# Editing a minibinder for a halobacterial UspA protein

Target, a UspA-family nucleotide-binding protein from Halobacteria (possibly a single domain): MDSILVLISDEEPNDQLLSAAVQYVSGSDTSVVVCRLVDEERYRSGIQQDARSGAEMNSVAELEESAKAEALSVSESAFPADVATTAIGIVGVGPDAVLDIADEYDCDHVFLAGRKRSPVGKALFGDLTQQVVLEFDGPVTIVTSDD

Starting minibinder, 65 residues: RISFYRAALPVTEEFEENKFSMSEDQLDEFFDTKFALRDMVRNGEITIEEGVEMLAKALEEILNQ

Co-folded model of the target and the binder:
């Protein structure tokens, strides 16, 4: 059974990314893993902010349940019911964890969002996108938008 | 095949159990160390096993302060 991994690392889902993934799996038995990822730098920033303010720190488990719920909501609204989907949330990890997730779920294709910049600026991809493109052993689809 | 992320899970789980008792400076020290070791592993300067061992030792030293 073929699977794709759809990575959601931005604060809100990218509709163009989701549409491309839906179109890719249309008419096939391909399953979809939707992963909401909060990277380790963002996790560290949250921990430090809570420590400075005296706020109670959330556990990784609590944050991952919240991220999973977001991934599930995205999965349910984007994919038809006849597409097998799995929603996961991962918090506090680096780009190498994406490769582990793809291996764990037997994903042979990764979908992720990219950004284009204006003609006077260079196209910039985050550290996650660059590492996945260079290291994933399989096709990687980058869906860009002008938003 | 095991990435630094998976190999380091026991250390990061120990960190998670103890983070609530760590000062802001101790938290900074742990994350600075983790990110430096991650980068050294990525650059091939140390092995994954060496990076995990060094991270575990750093956490132990921080928690004994």
């Amino acid at each position: 059974m073929d699977s794709i991994l759809v990575l959601i690392s931005d604060e809100e889902p990218n509709d163009q990314l989701l549409s491309a993934a839906v179109q890719y799996v249309s008419g096939s038995d391909t399953s979809v893993v939707v992963c909401r990822l909060v990277d380790e730098e963002r996790y560290r920033s949250g921990i430090q902010q809570d420590a400075r303010s005296g706020a109670e720190m959330n556990s990784v488990a609590e944050l991952e349940e919240s991220a999973k719920a977001e991934a599930l909501s995205v999965s349910e609204s984007a994919f038809p019911a006849d597409v097998a989907t799995t929603a996961i949330g991962i918090v506090g990890v680096g780009p190498d964890a994406v490769l582990d997730i793809a291996d764990e779920y037997d994903c042979d294709h990764v979908f992720l969002a990219g950004r284009k910049r204006s003609p006077v600026g260079k196209a910039l991809f985050g550290d996650l996108t660059q590492q996945v493109v260079l290291e994933f052993d399989g096709p990687v689809t980058i869906v860009t938008s002008d938003d | 095949r095991i990435s630094f992320y998976r190999a380091a899970l026991p250390v990061t789980e120990e960190f998670e159990e103890n983070k609530f008792s760590m000062s802001e400076d101790q938290l900074d020290e742990f994350f600075d160390t983790k990110f430096a070791l991650r980068d050294m592993v990525r650059n091939g300067e140390i092995t994954i096993e060496e990076g995990v061992e060094m991270l575990a030792k750093a956490l132990e030293e921080i928690l004994n302060q």

The site combines an acidic surface, including target E40, D96 and D100, with a helical stretch bearing target Y43, R44 and I47. The binder meets it mainly with its first two helices. However plausible they look, all structures and binding effects here are computed, not measured.

Every edit is in the binder. Each mutant is built from and compared with the template, the best design so far, which carries on unless replaced.

## Helix 2 and the loop before it

Q: Loop residue F20 rests on target M57. In helix 2, D28 pairs with target R44 and hydrogen-bonds to Q48, while F31 lies against target Y43, R44 and I47. What does F20Y/D28H/F31N do?

A: It is expected to hurt badly, and no reliable pose emerges. Losing both a negative charge and an aromatic ring beside target R44 is a likely cause.

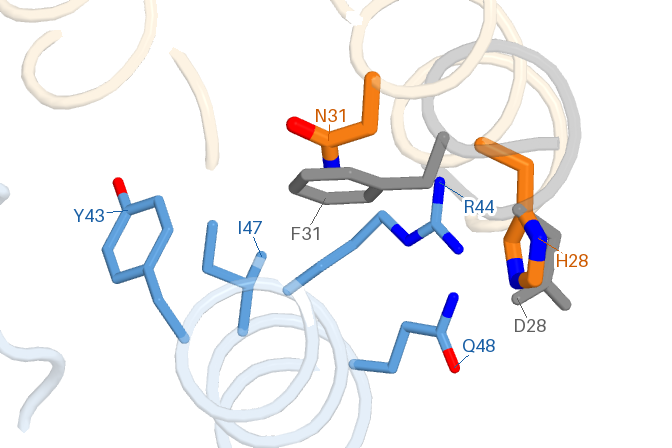
F31N and D28H near target Y43, R44, I47 and Q48, with old side chains gray, new ones orange and target residues blue. The close-ups each come from a single predicted structure, whose polar contacts are dashed; only those that persist from model to model count as bonds in the text.

Q: K19, in helix 1, hydrogen-bonds to target Y43 and the N58 backbone and touches I47 and M57. Binder F20 shares that methionine. How does K19Y/F20K fare?

A: It is expected to be a weaker binder, with uncertain placement. Reversing the order of charged and aromatic side chains may mismatch both with their partners.

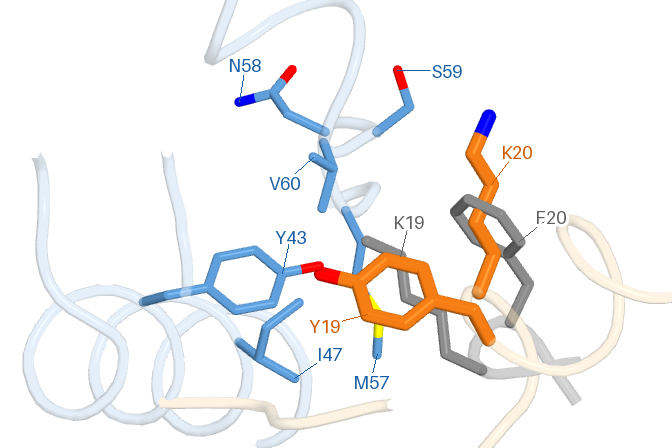
K19Y and F20K overlaid on the template's pose, near target Y43, I47 and M57.

Q: In helix 2, L27 contacts target I47, and K34 forms a salt bridge with target E40. What about L27N/K34Q?

A: The pair is predicted to be very damaging, leaving no dependable pose. Neutral amides probably replace neither leucine's hydrophobic surface nor lysine's charge.

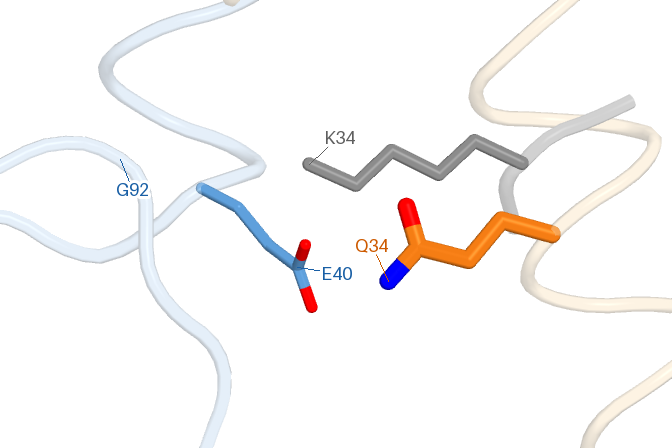
K34Q overlaid on the template's pose, near target E40 and G92.

## The N-terminus and the acidic surface

Q: S3, just before helix 1, sits against target D96 and hydrogen-bonds to D100. Binder F4 only grazes D96. What follows from S3N/F4E?

A: The modelled interface deteriorates sharply, and the binder cannot be placed with confidence. Glutamate may be repelled by the aspartates, and asparagine may fit less neatly than serine.

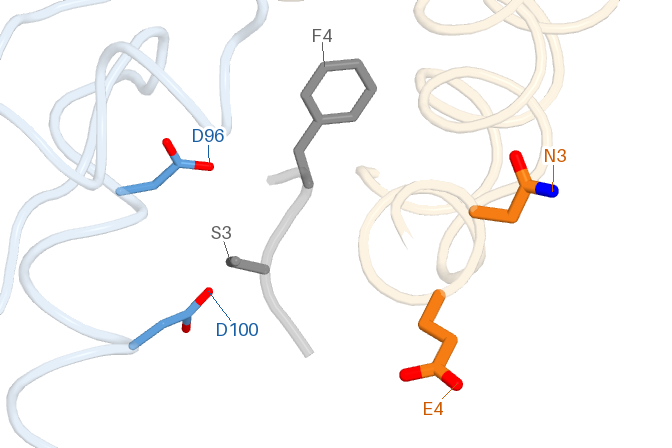
S3N and F4E overlaid on the template's pose, near target D96 and D100.

Q: R38 and R42 of helix 2 form salt bridges with target E40 and D127, respectively. What is the effect of R38E/R42A?

A: It is computed to be highly unfavorable, with no trustworthy pose. Reversing one positive charge and deleting another probably undermines attraction to this acidic surface.

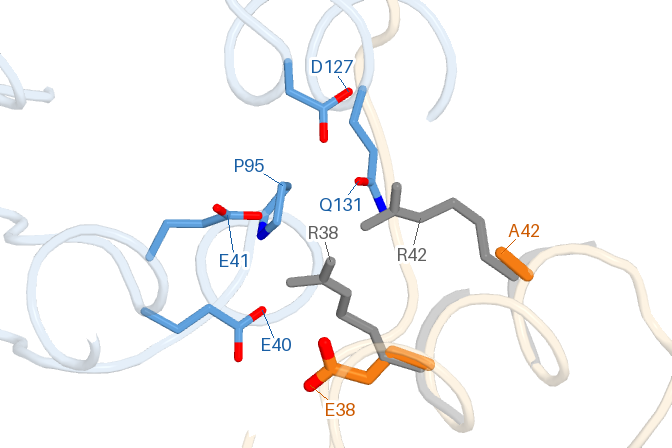
R38E and R42A overlaid on the template's pose, near target E40, E41 and D127.

Q: In helix 1, Y5 leans on target V93, and E14 has no stable partner. E24, in helix 2, pairs with target R52. How does Y5N/E14V/E24D compare?

A: It is expected to help, and becomes the template. N5 hydrogen-bonds to target E40, D24 keeps the R52 bridge, and V14 stays clear of the target. Binder R6 moves from target D100 and E104 to E64, while binder T12 and F15 gain target Y43 and I47. Helix 1 seems to settle differently, though no single edit can be credited.

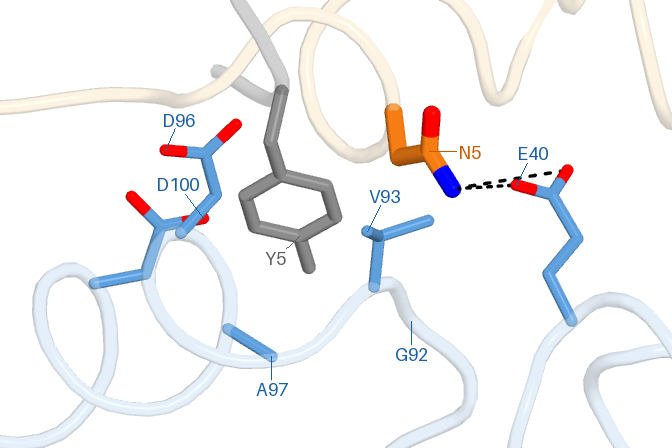
Y5N near target E40, V93, D96 and D100.

## Helix 1 and its surroundings

Q: E16, in helix 1, hydrogen-bonds to target Y43 and the V60 backbone and touches S59. F31 still covers target Y43, R44 and I47. What happens with E16D/F31M?

A: The mutant is expected to be a much weaker binder. It adopts a different pose, where neither new residue holds a steady contact. Aspartate may be too short, and methionine lacks the flat ring that suited the original site.

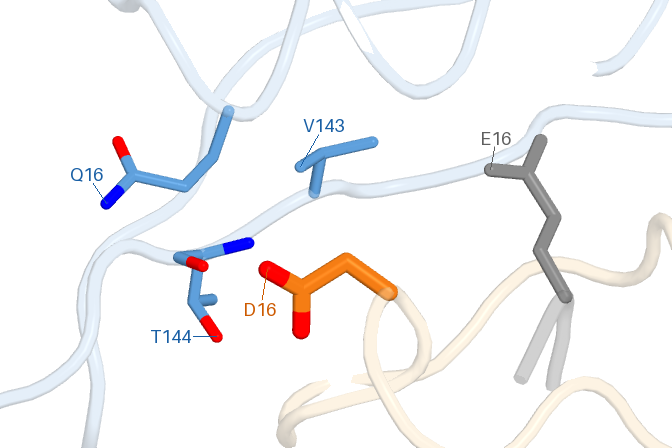
E16D, with the template overlaid on the mutant's pose, near target Q16, V143 and T144.

Q: R6, in helix 1, pairs with target E64 and touches I90. F20 now lies along target A51 and G54 to E56. Where does R6K/F20Q lead?

A: The modelled interface deteriorates greatly. K6 merely brushes target D100 and E104, and Q20 hydrogen-bonds to the target backbone at A55 and M57. Binder T12 and F15 lose their packing, suggesting that the arrangement of helix 1 depends on R6, F20 or both.

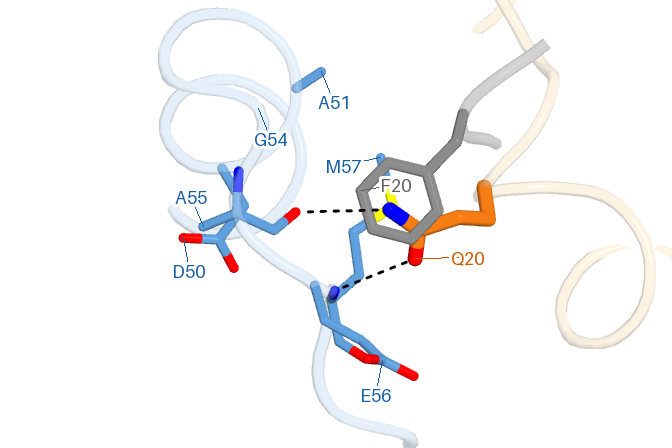
F20Q near target A51, G54, A55, E56 and M57.

Q: Neither E13 in helix 1 nor K57 in helix 3 touches the target consistently. What comes of E13R/K57E?

A: The swap is predicted to be advantageous, and is adopted as the template. Neither new residue makes a lasting target contact, so contacts do not explain the gain.

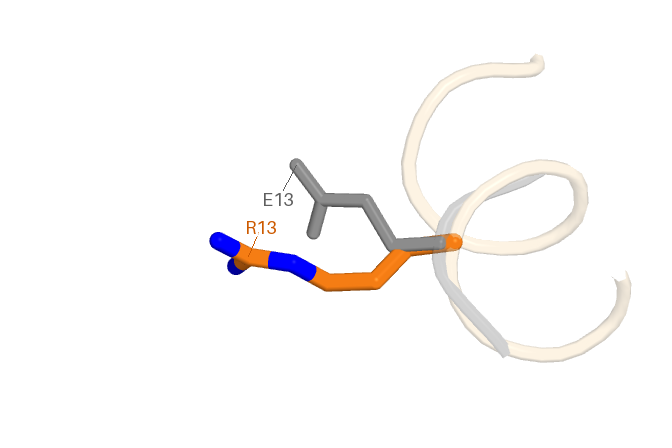
E13R, with no target residue close enough to draw.

## The connecting loop and the charged contacts

Q: N5 hydrogen-bonds to target E40, F20 lies on target A51, G54 and A55, and R42 now bridges target D96 and E135. How does N5Q/F20D/R42A perform?

A: It is computed to be strongly unfavorable. Q5 shifts to target G92 and the V91 backbone, A42 loses touch, and binder K19 gives up its bridge to target E56. D20 lands near target D50, so repulsion probably compounds the lost attractions.

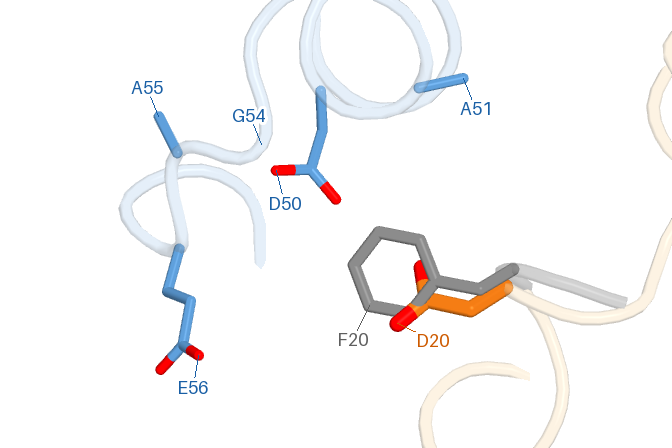
F20D near target D50, A51, G54 and A55.

Q: S3 touches target D96 and hydrogen-bonds to D100 through both backbone and side chain. K34 pairs with target E40. What does S3D/K34V bring?

A: It is expected to hurt considerably, and no convincing pose is found. Adding an acid beside target aspartates while removing a lysine probably worsens the charge match at both places.

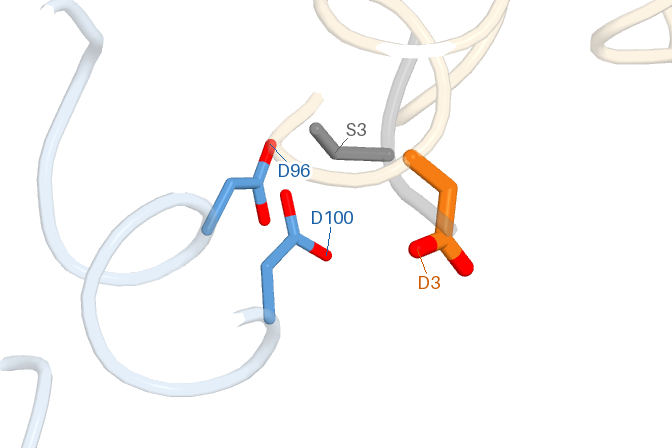
S3D overlaid on the template's pose, near target D96 and D100.

Q: L27 now rests against target Q48, with K34 still bridging to target E40. How does L27I/K34Y turn out?

A: It is predicted to be severely damaging. I27 contacts target I47 and Q48, but Y34 finds no steady partner, and binder N5 also loses target E40. Since I27 still packs, the missing lysine is the likelier cause.

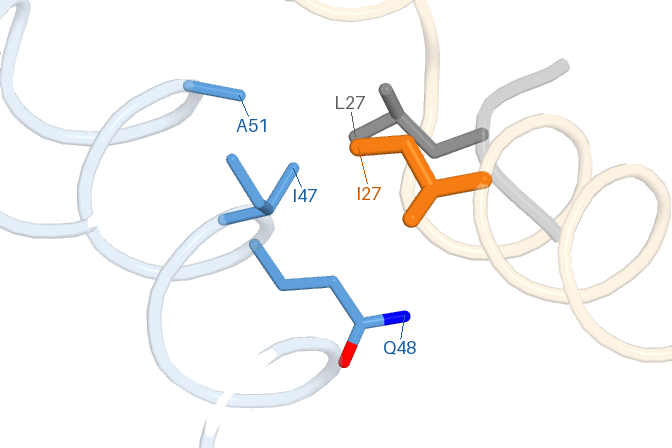
L27I near target I47, Q48 and A51.

Q: With F20 on target A51, G54 and A55, and R42 between target D96 and E135, what is the result of F20L/R42I?

A: A far weaker binder is expected. L20 only skims the target surface around A51 and A55, and I42 hardly reaches target D96. Hydrophobicity alone appears to substitute for neither a broad ring nor a positive charge.

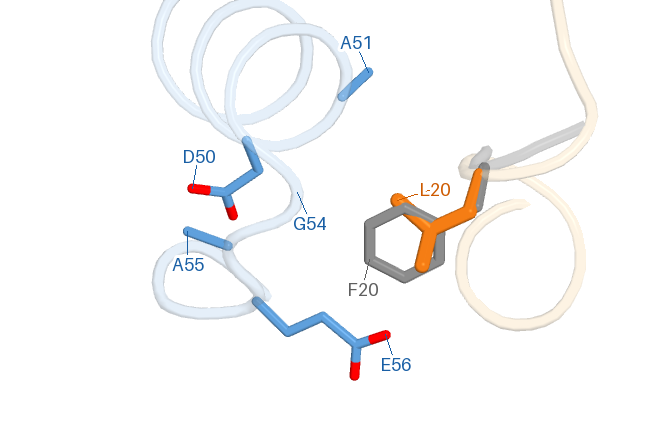
F20L near target D50, A51, G54, A55 and E56.

## Around target Y43 and I47

Q: E16 hydrogen-bonds to target Y43 and the V60 backbone. K19 now touches target I47 and D50 and pairs with E56. What does E16F/K19N change?

A: The modelled interface deteriorates drastically, with no credible pose. Phenylalanine cannot make glutamate's hydrogen bonds and asparagine cannot form a salt bridge; either loss could be responsible.

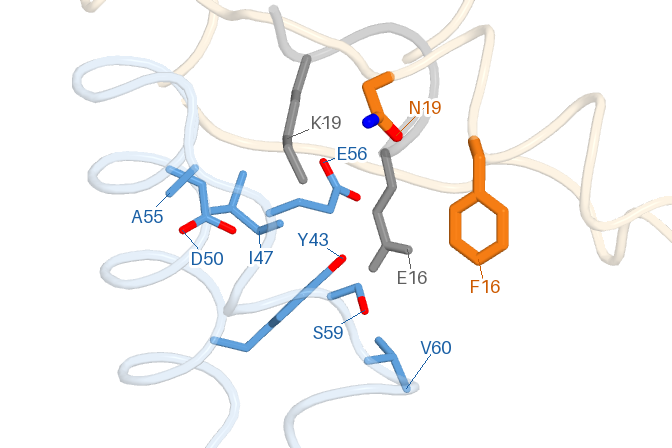
E16F and K19N overlaid on the template's pose, near target Y43, I47, E56 and V60.

Q: F15, in helix 1, contacts target I47, whereas I48, in helix 3, has no regular target partner. What about F15L/I48L?

A: It is computed to be favorable, and takes over as the template. L15 only grazes target I47, and L48 remains out of contact. Binder R38 gains a bridge to target D96, while binder F35 leaves target E40, E41 and R44. A small repositioning may help, but the contacts give no clear explanation.

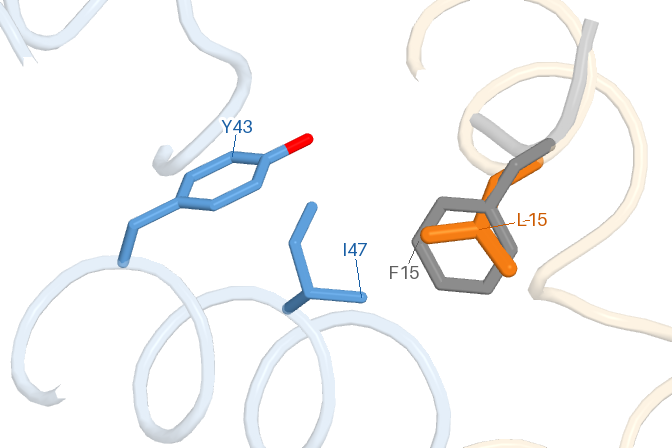
F15L near target Y43 and I47.

Q: In helix 1, T12 sits against target Y43, and E16 hydrogen-bonds to that tyrosine and the target V60 backbone. How does T12G/E16I fare?

A: It is expected to hurt a great deal, leaving the pose unresolved. Glycine gives up packing and may loosen the helix, while isoleucine's side chain cannot accept hydrogen bonds.

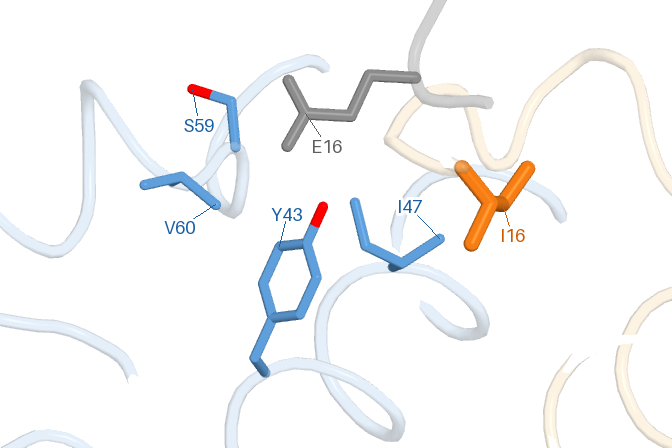
T12G and E16I overlaid on the template's pose, near target Y43, S59 and V60.

## The whole interface

The best design combines Y5N/E14V/E24D, E13R/K57E and F15L/I48L. Its interface is modelled with confidence, and it is expected to be a much stronger binder than the start.

Final sequence: RISFNRAALPVTRVLEENKFSMSDDQLDEFFDTKFALRDMVRNGEITLEEGVEMLAEALEEILNQ

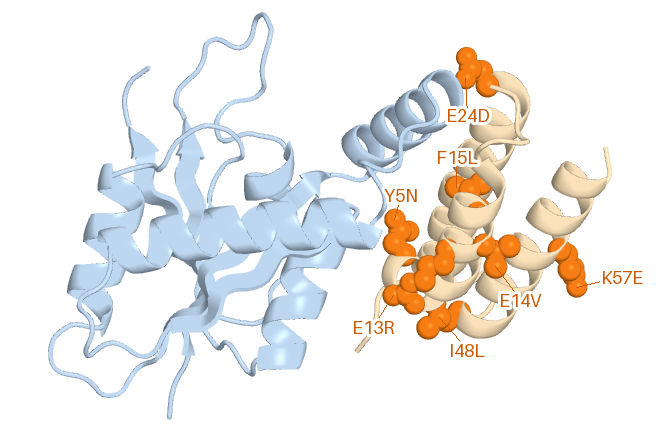
The final complex, with the target pale blue, the binder pale orange and side chains that differ from the start as orange spheres.

Because edits always came in groups, the needs of individual positions are inferred. The predictions favor aromatic rings at binder F31, against target Y43, R44 and I47, and at F20, over target A51, G54 and A55. They also favor a full-length glutamate at binder position 16, reaching target Y43 and the V60 backbone, and small polar residues at S3 and N5, facing target D100 and E40.

Around these, the predictions favor complementary charges. Binder R6 meets target E64, K19 meets E56, K34 meets E40, and R38 and R42 meet D96, with R42 also reaching E135. In return, binder D28 and D32 face target R44, and D24 faces R52.

The predictions argue against placing acids near target D50, D96 or D100, stripping the binder's contacting lysines and arginines, and replacing E16, F20 or F31, even conservatively. Positions with little or no target contact, such as binder 13, 14, 48 and 57, appear to leave more room for change.